The starting design is an antibody Fv that sits against a helix and neighbouring loops of the archaeal UPF0147 protein Ferp_1430. All structures and binding effects here are computed, and none has been tested by experiment.

Target: MNEALKNALDILNKIIHDDSVPRNVRRVASEIKEELSSGENIAVKAATAISTLEELSADPNLPMHVRTMIWNLTSQLERLAVE

Starting design: VH: QVQLQESGPGLVKPSETLSLTCTVSGGSISSRNYYWGWIRQPPGKGLEWIGSIHSSGPTDYNPSLKSRVTISVDTSKNQFSLKMNSMTAADTAVYYCAREHEKPLGPGGSQSYLDVDYWGQGTLVTVSS VL: QSALTQPPSVSGAPGQRVAISCTGSSANIGAGRYVHWYQQLPRTAPKLLIYGNNNRPSGVPDRFSGSQSGTSASLVITGLQPEDEADYFCQSDDAYSSAYVFGTGTKVTVL

Computed backbone of the complex, before any changes:
């Protein structure tokens, strides 16, 4: 398994199971995890996920700890999108 | 258009497990903007949220019930289900399945809220020896 | 986690205006969470009446209106009609969790 993919899935699982994360962010994380777990078109799916996460990150009301988790996730997804 | 129908036993013995299924017709349980919930109403009393699930997996439960409740989804059958363990007489109620419409809260949509836009007709579950 | 507080009952004559209060706390309505309202006719399932404080779904008459201020919300029925006799419930969610709660319910009686 690609190391960046493994790291992205780990961060996604952490987000999904963190009750302090807003409901819709947990839903988006779960959808991204499902897409990346298919094993197909990973680079395209990673690029799409980055776009969605950037929209969420633009919201000034996003809790700071969630913003940090999204930045870490985006870093891993950027590595997948170029591979 | 969308219809929700509860099914399951109307009588449960004390300490046993309630198992209910909700069949969704006229729409897909996998629609992105909807959560699927269970709500109950003891006879002559108010409404109590039990829990909600999204077809992608995330699930939330009423904290007072969380230890004995499991909600699951079966997308192939367009159904979602409730299991509630250790039933007592206090759990006698009409049980509703529900479609919950997720809407964004604030700019950017980093938070959301749920309203219940469709309700099943309800099924009475009596807990009795 | 506490239910939102509503008066147990209100009444009015046909054509009159009635208002139903929904009192929450800093954990829900007071934190900017939206309030929704449901109408439950006798022996039927509830039906969405107002969402997002003041929006009416298609098919709900404009004599129903909602508002929110501070830790409270209000449902107003103008031009009260016999078919408005029902139980009414508010709903809001907890700003600190993904849980939502209903109000205690208000029976509207048309005199």
């Amino acid at each position: 398994m690609n190391e960046a993919l493994k790291n992205a899935l780990d961060i996604l699982n952490k987000i999904i199971h963190d009750d302090s994360v807003p409901r819709n962010v947990r839903r988006v994380a779960s959808e991204i995890k499902e897409e990346l777990s298919s094993g197909e078109n990973i680079a395209v799916k990673a690029a799409t996920a980055i776009s969605t996460l950037e929209e969420l990150s633009a919201d000034p009301n996003l809790p700071m700890h969630v913003r940090t988790m999204i930045w870490n996730l985006t870093s891993q997804l950027e590595r997948l999108a170029v591979e | 258009q969308v219809q929700l129908q509860e099914s399951g036993p109307g009588l449960v013995k004390p300490s046993e497990t309630l198992s209910l299924t909700c069949t969704v017709s006229g729409g897909s349980i996998s629609s992105r903007n909807y959560y699927w919930g269970w709500i109950r109403q003891p006879p002559g009393k108010g409404l109590e949220w039990i829990g909600s699930i999204h077809s992608s997996g995330p699930t939330d439960y009423n904290p007072s019930l969380k230890s004995r409740v499991t909600i699951s989804v079966d997308t192939s059958k367009n159904q979602f289900s409730l299991k509630m363990n250790s039933m007592t007489a206090a759990d006698t109620a009409v049980y509703y399945c529900a479609r919950e419409h997720e809407k964004p809260l604030g700019p950017g949509g980093s938070q959301s809220y749920l309203d219940v836009d469709y309700w099943g007709q309800g099924t009475l579950v009596t807990v009795s020896s | 986690q506490s239910a939102l507080t509503q008066p147990p009952s209100v009444s009015g004559a046909p054509g009159q205006r009635v208002a139903i209060s929904c009192t929450g706390s800093s954990a829900n309505i007071g934190a900017g969470r939206y309030v929704h309202w449901y109408q439950q006719l006798p022996r039927t399932a509830p039906k969405l009446l107002i969402y997002g404080n003041n929006n009416r779904p298609s098919g709900v008459p404009d004599r129903f209106s909602g508002s929110q201020s501070g830790t409270s919300a209000s449902l107003v029925i103008t031009g009260l009609q016999p078919e408005d006799e029902a139980d009414y419930f508010c709903q809001s969610d907890d700003a600190y969790s993904s849980a939502y709660v209903f109000g205690t319910g208000t029976k509207v009686t048309v005199l």

Binder residues carry HC (heavy chain) or LC (light chain), and unprefixed residues belong to the target. Numbering is sequential along each chain and follows no antibody scheme.

Target Arg23 lies against HC Tyr35 and HC Leu114 and forms a salt bridge with LC Asp93. Further salt bridges join HC Asp60 to Arg26, HC Glu102 to Arg27, HC Arg32 to Glu31 and HC Lys66 to Asp19. CDR-H2 rests on the helix around Ser30, while CDR-H3 reaches Asn24 and the loop carrying Asp59.

## Mutant 1

Predicted binding verdict for HC p.Pro58Glu + HC p.Asp60Asn: worsened. In the starting CDR-H2, HC Pro58 rests against Arg26 and Ser30, and HC Asp60 pairs with Arg26. The mutant cannot be placed reliably on the target, so its contacts are unknown. Losing either the rigid ring or the salt bridge could be responsible.

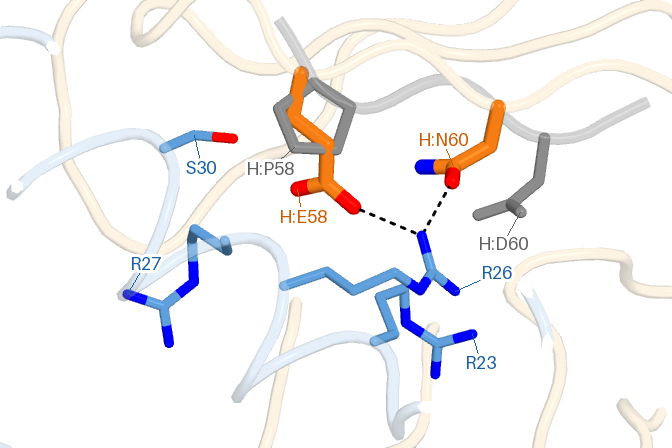
HC p.Pro58Glu + HC p.Asp60Asn, with old side chains in gray, new ones in orange, and target Arg23, Arg26, Arg27 and Ser30 in blue. Only one of the repeated predictions is pictured each time, with dashes for its possible hydrogen bonds; the description keeps to bonds found in a majority of the models.

## Mutant 2

The binder is altered by HC p.Tyr35Trp, and its predicted grip tightens. The CDR-H1 tyrosine lies against Arg23 and hydrogen-bonds to its backbone, whereas tryptophan keeps only the packing. Its broader ring may cover the arginine well enough to outweigh the lost bond and some lost packing elsewhere. This becomes the running best.

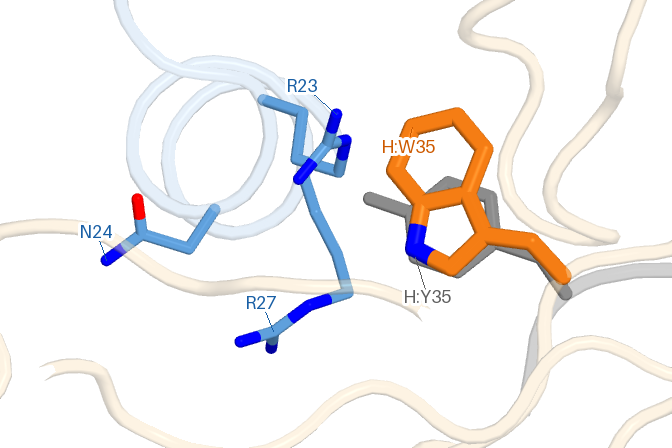
HC p.Tyr35Trp with target Arg23, Asn24 and Arg27.

## Mutant 3

A change is made in CDR-H3: HC p.Ser110Asn. The computed outcome is essentially no change. Serine hydrogen-bonds to Asp59 and, through its backbone, to Asn24; asparagine touches Pro63 instead. The binder shifts, and Arg23 trades its salt bridge with LC Asp93 for one with HC Asp60. Gains and losses may cancel, and serine stays.

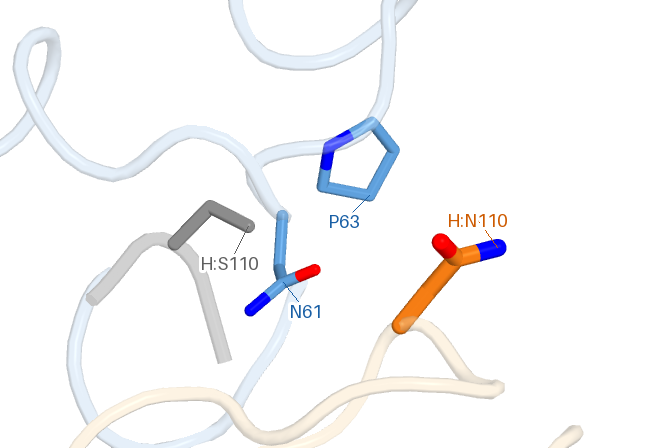
HC p.Ser110Asn near target Asn61 and Pro63, with the old binder overlaid on the new pose.

## Mutant 4

Per the model, binding after LC p.Arg33Glu moves neither clearly up nor down from the running best. The CDR-L1 arginine sits near the like charge of Arg23, but glutamate finds no lasting partner there. That repulsion seems to cost little, and the substitution is not kept.

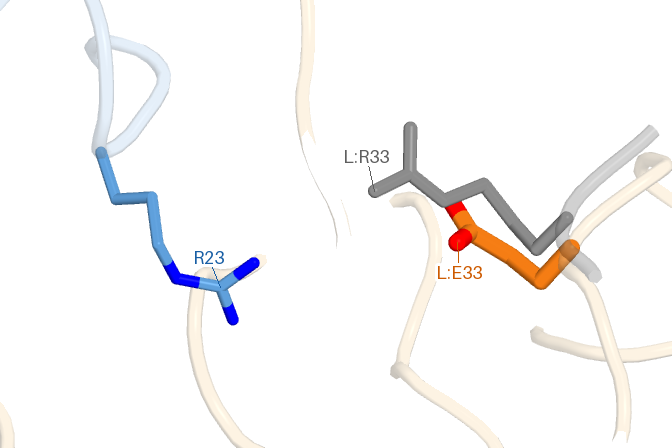
LC p.Arg33Glu with target Arg23.

## Mutant 5

The HC p.Glu102Lys mutant is predicted to bind far less tightly than the running best. The CDR-H3 glutamate lies against Asn24 and forms a salt bridge with Arg27. With lysine, no dependable binding arrangement emerges, plausibly because attraction to Arg27 turns into repulsion.

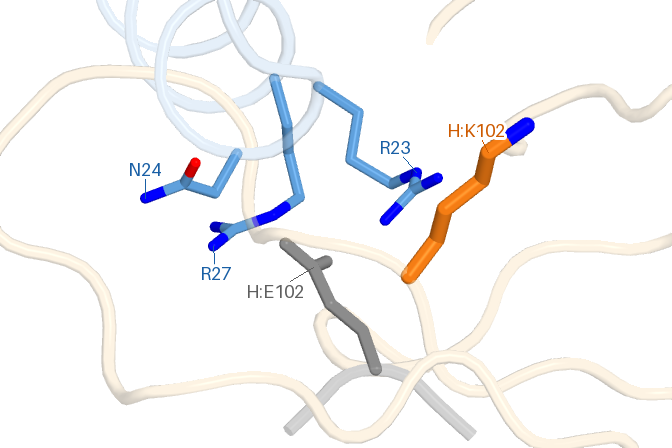
HC p.Glu102Lys overlaid on the earlier design's pose, with target Arg23, Asn24 and Arg27.

## Mutant 6

Modelled binding verdict for HC p.Asp60Glu + HC p.Ser110Tyr: worsened. The longer acid keeps the bridge to Arg26 and adds one to Arg23. Tyrosine spreads across Pro22, Asp59, Asn61, Leu62 and Pro63 but lacks serine's hydrogen bond to Asp59. Wider contact need not mean a better fit, though neither substitution can be blamed separately.

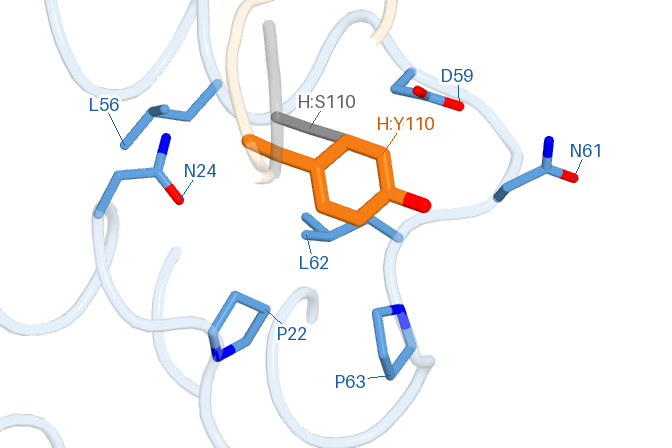
HC p.Ser110Tyr among target Pro22, Asn24, Asp59, Asn61, Leu62 and Pro63.

## Mutant 7

The binder is altered by HC p.Gly108Asn + LC p.Asp93Ile, and its modelled grip loosens. The glycine only grazes Glu55, as the asparagine does Ala58. In CDR-L3, isoleucine gives up the salt bridge to Arg23. The binder shifts, and Arg23 gains HC Ser52 and HC Asp60 as partners while losing its bond to HC Ser112 and its packing with HC Leu114. Disturbing this site is a plausible cause, but the glycine may matter too.

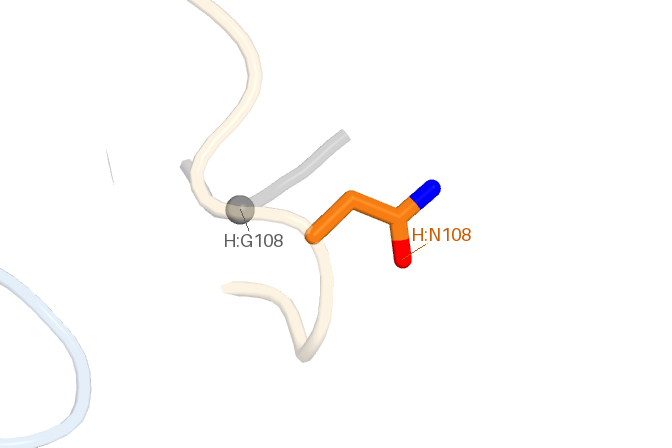
HC p.Gly108Asn, with no target residue near enough to draw.

## Mutant 8

CDR-H3 is changed by HC p.Gly106Tyr + HC p.Gly109Ser. The predicted outcome is a large improvement. Where glycine has no stable contact, HC Tyr106 lies against Asp59 and hydrogen-bonds to it and to Asn61. HC Ser109 preserves a backbone bond to Asn24, while HC Ser110 moves its own from Asn24 to Asp59 and meets Leu62. Better hold on the target loop and reduced flexibility from replacing glycines may both help. The pair is carried forward.

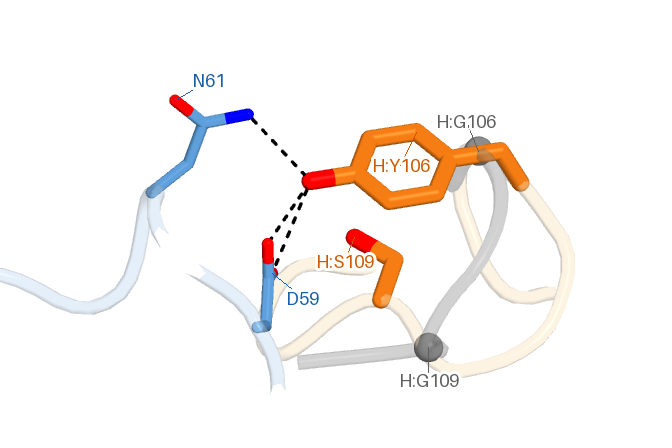
HC p.Gly106Tyr + HC p.Gly109Ser with target Asp59 and Asn61.

## Mutant 9

Per the model, binding after HC p.Gly108Asp + HC p.Gln111Arg moves sharply downward from the running best. Aspartate puts a negative charge near Glu55, where glycine only skims that residue and Asp59. Arginine touches Pro22 as glutamine does. Repulsion from the acidic patch is a reasonable explanation, although the two effects are not separated.

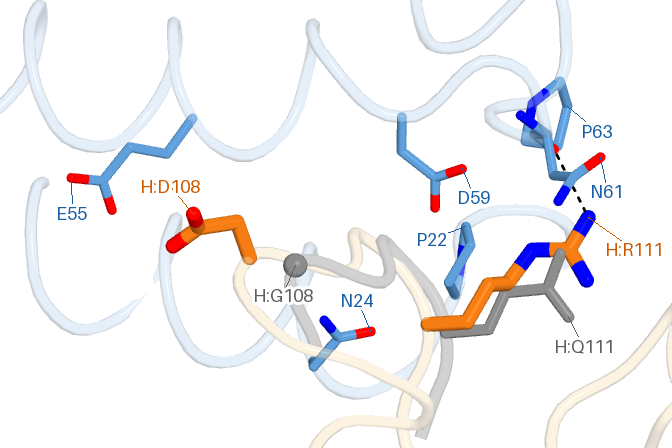
HC p.Gly108Asp + HC p.Gln111Arg with target residues including Pro22, Glu55 and Asp59.

## Mutant 10

Taken alone, HC p.Ser112Asp is expected to bind less tightly than the running best. The CDR-H3 serine touches Asn24 and bonds to Arg23 through its backbone. Aspartate replaces that bond with a salt bridge and also bonds to the backbone of Asn24. These favorable-looking contacts do not explain the decline; stripping water from the charge may cost more than they return.

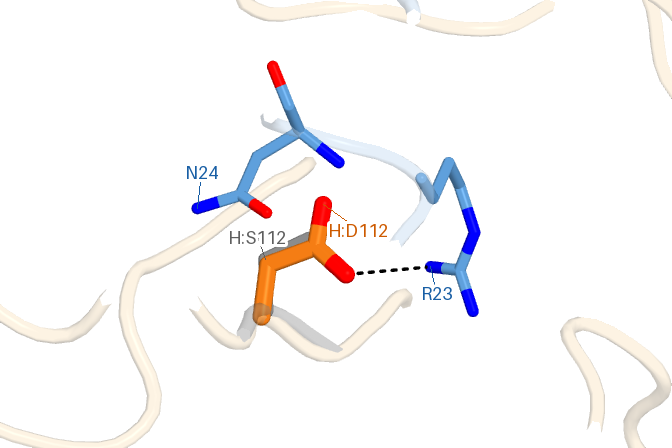
HC p.Ser112Asp with target Arg23 and Asn24.

## Mutant 11

Computed binding verdict for HC p.Pro58His: greatly worsened. Histidine abandons proline's contact with Ser30 to touch Ile16 and hydrogen-bond to Arg26. HC Ser56 also loses its backbone bond to Ser30, which suggests that proline helps seat CDR-H2 on the helix.

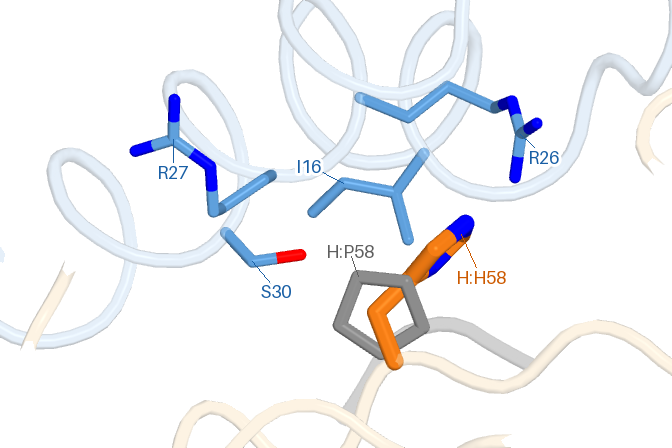
HC p.Pro58His with target Ile16, Arg26, Arg27 and Ser30.

## Mutant 12

The binder is altered by HC p.Ser55His, and its predicted grip stays about as it was. Neither side chain holds a contact with the target, which probably explains the indifference of this CDR-H2 position. HC Glu102 gains packing against Arg27 without evident benefit, and serine is retained.

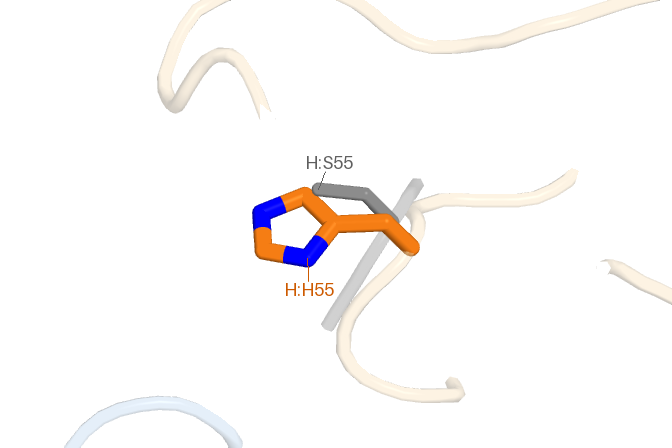
HC p.Ser55His, with no target residue within drawing range.

## Mutant 13

A change is made in CDR-H2: HC p.His54Tyr. The modelled outcome is an improvement. Tyrosine keeps histidine's packing against Arg27 and extends to Glu31, touching it and forming a hydrogen bond. Nearby, HC Asn33 gains a bond to Arg27, and HC Ser56 now engages Ser30 through its side chain. The longer, hydroxyl-tipped side chain appears well suited to spanning this helical turn, and it joins the running best.

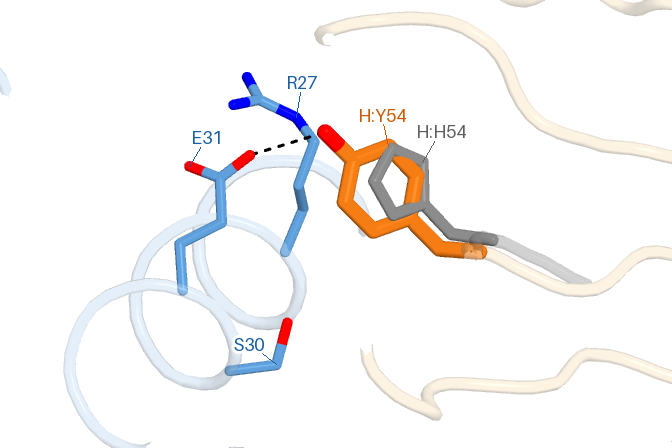
HC p.His54Tyr with target Arg27, Ser30 and Glu31.

## Mutant 14

Per the model, binding after HC p.Glu102Ser + LC p.Ser98Val falls far below the running best. HC Ser102 loses both the salt bridge to Arg27 and the packing against Asn24 and Arg27. LC Val98 keeps a backbone bond to Arg23 and touches Asp19, but has no hydroxyl to bond with Arg26. Both arginines lose a polar partner, and new CDR-H2 contacts apparently cannot compensate.

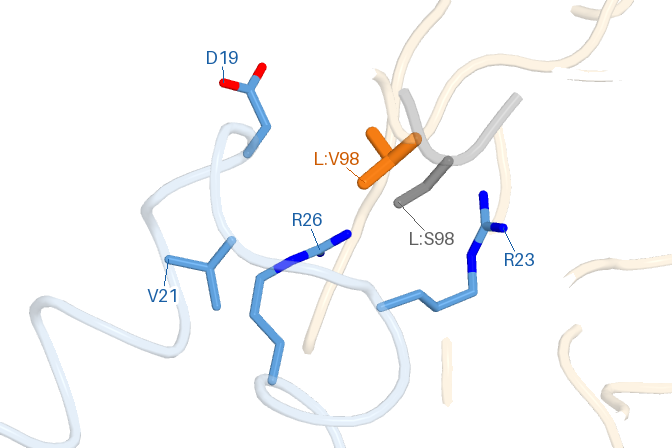
LC p.Ser98Val with target Asp19, Val21, Arg23 and Arg26.

## Mutant 15

Taken alone, HC p.Pro58Trp is predicted to bind much less tightly than the running best. Proline sits against Ser30, whereas the tryptophan mutant's placement is too uncertain to assign contacts. The bulky ring may not fit, or the loop may need proline's constrained backbone.

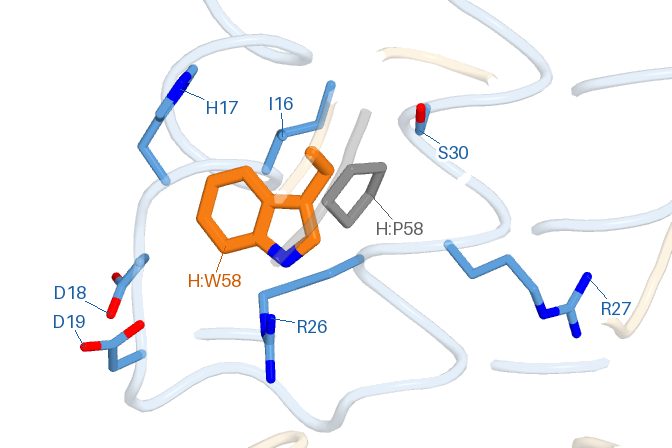
HC p.Pro58Trp with target residues including Ile16, Asp19, Arg26 and Ser30.

## Mutant 16

Predicted binding verdict for HC p.Pro58Leu + HC p.Tyr106Arg: worsened. Leucine touches Arg26 and Arg27 as well as Ser30. Arginine merely brushes Asn61, forfeiting tyrosine's bonds to it and Asp59, so an opposite charge near Asp59 does not guarantee a salt bridge. HC Lys66 also loses its bridge to Asp19. Either substitution could account for the decline.

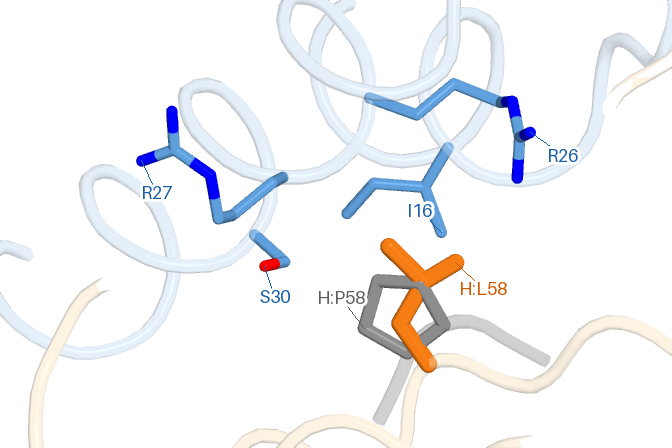
HC p.Pro58Leu with target Ile16, Arg26, Arg27 and Ser30.

## Mutant 17

The binder is altered by HC p.Ser110Arg, and its computed grip loosens greatly. Arginine retains the packing and backbone bond with Asp59 but loses serine's side-chain bond to it and the contact with Leu62. HC Tyr106 also lets go of Asp59, and HC Ser109 of Asn24. The long side chain seems to unsettle its CDR-H3 neighbours.

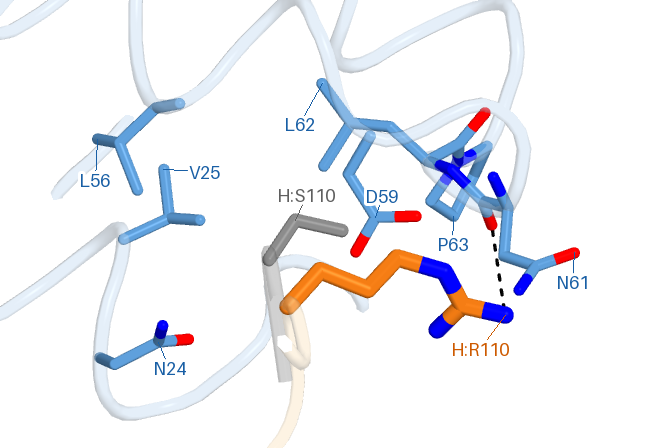
HC p.Ser110Arg with target residues including Asn24, Asp59, Asn61 and Leu62.

## The overall best design

Mutant 13 is the overall best and is predicted to bind far better than the start. It carries HC p.Tyr35Trp + HC p.His54Tyr + HC p.Gly106Tyr + HC p.Gly109Ser.

Final design: VH: QVQLQESGPGLVKPSETLSLTCTVSGGSISSRNYWWGWIRQPPGKGLEWIGSIYSSGPTDYNPSLKSRVTISVDTSKNQFSLKMNSMTAADTAVYYCAREHEKPLYPGSSQSYLDVDYWGQGTLVTVSS VL: QSALTQPPSVSGAPGQRVAISCTGSSANIGAGRYVHWYQQLPRTAPKLLIYGNNNRPSGVPDRFSGSQSGTSASLVITGLQPEDEADYFCQSDDAYSSAYVFGTGTKVTVL

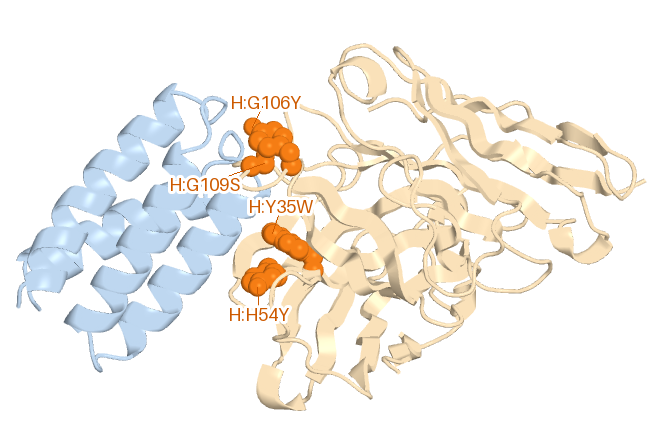
The final complex, with the target in pale blue, the binder in pale orange and side chains that differ from the start as orange spheres.

## What this target wants from a binder

The predictions favor aromatic rings and well-placed acids around the target's helical arginines. Arg23 takes HC Trp35 and LC Asp93, Arg26 takes HC Asp60 and the hydroxyl of LC Ser98, and Arg27 takes HC Glu102 and HC Tyr54, which also reaches Glu31. Among these acids, only HC Glu102 is tested alone. At the Asp59 loop they favor neutral hydrogen-bonding side chains: HC Tyr106 together with HC Ser109, supported by the small HC Ser110.

The predictions argue against replacing HC Pro58, reversing the charge at HC 102, or putting arginine at HC 110 or aspartate at HC 112. Paired substitutions also cast doubt on tyrosine at HC 110 and on an acid at HC 108, beside Glu55. In these models, extra contacts tend to pay when they extend the existing fit and leave the seating of CDR-H2 and CDR-H3 intact.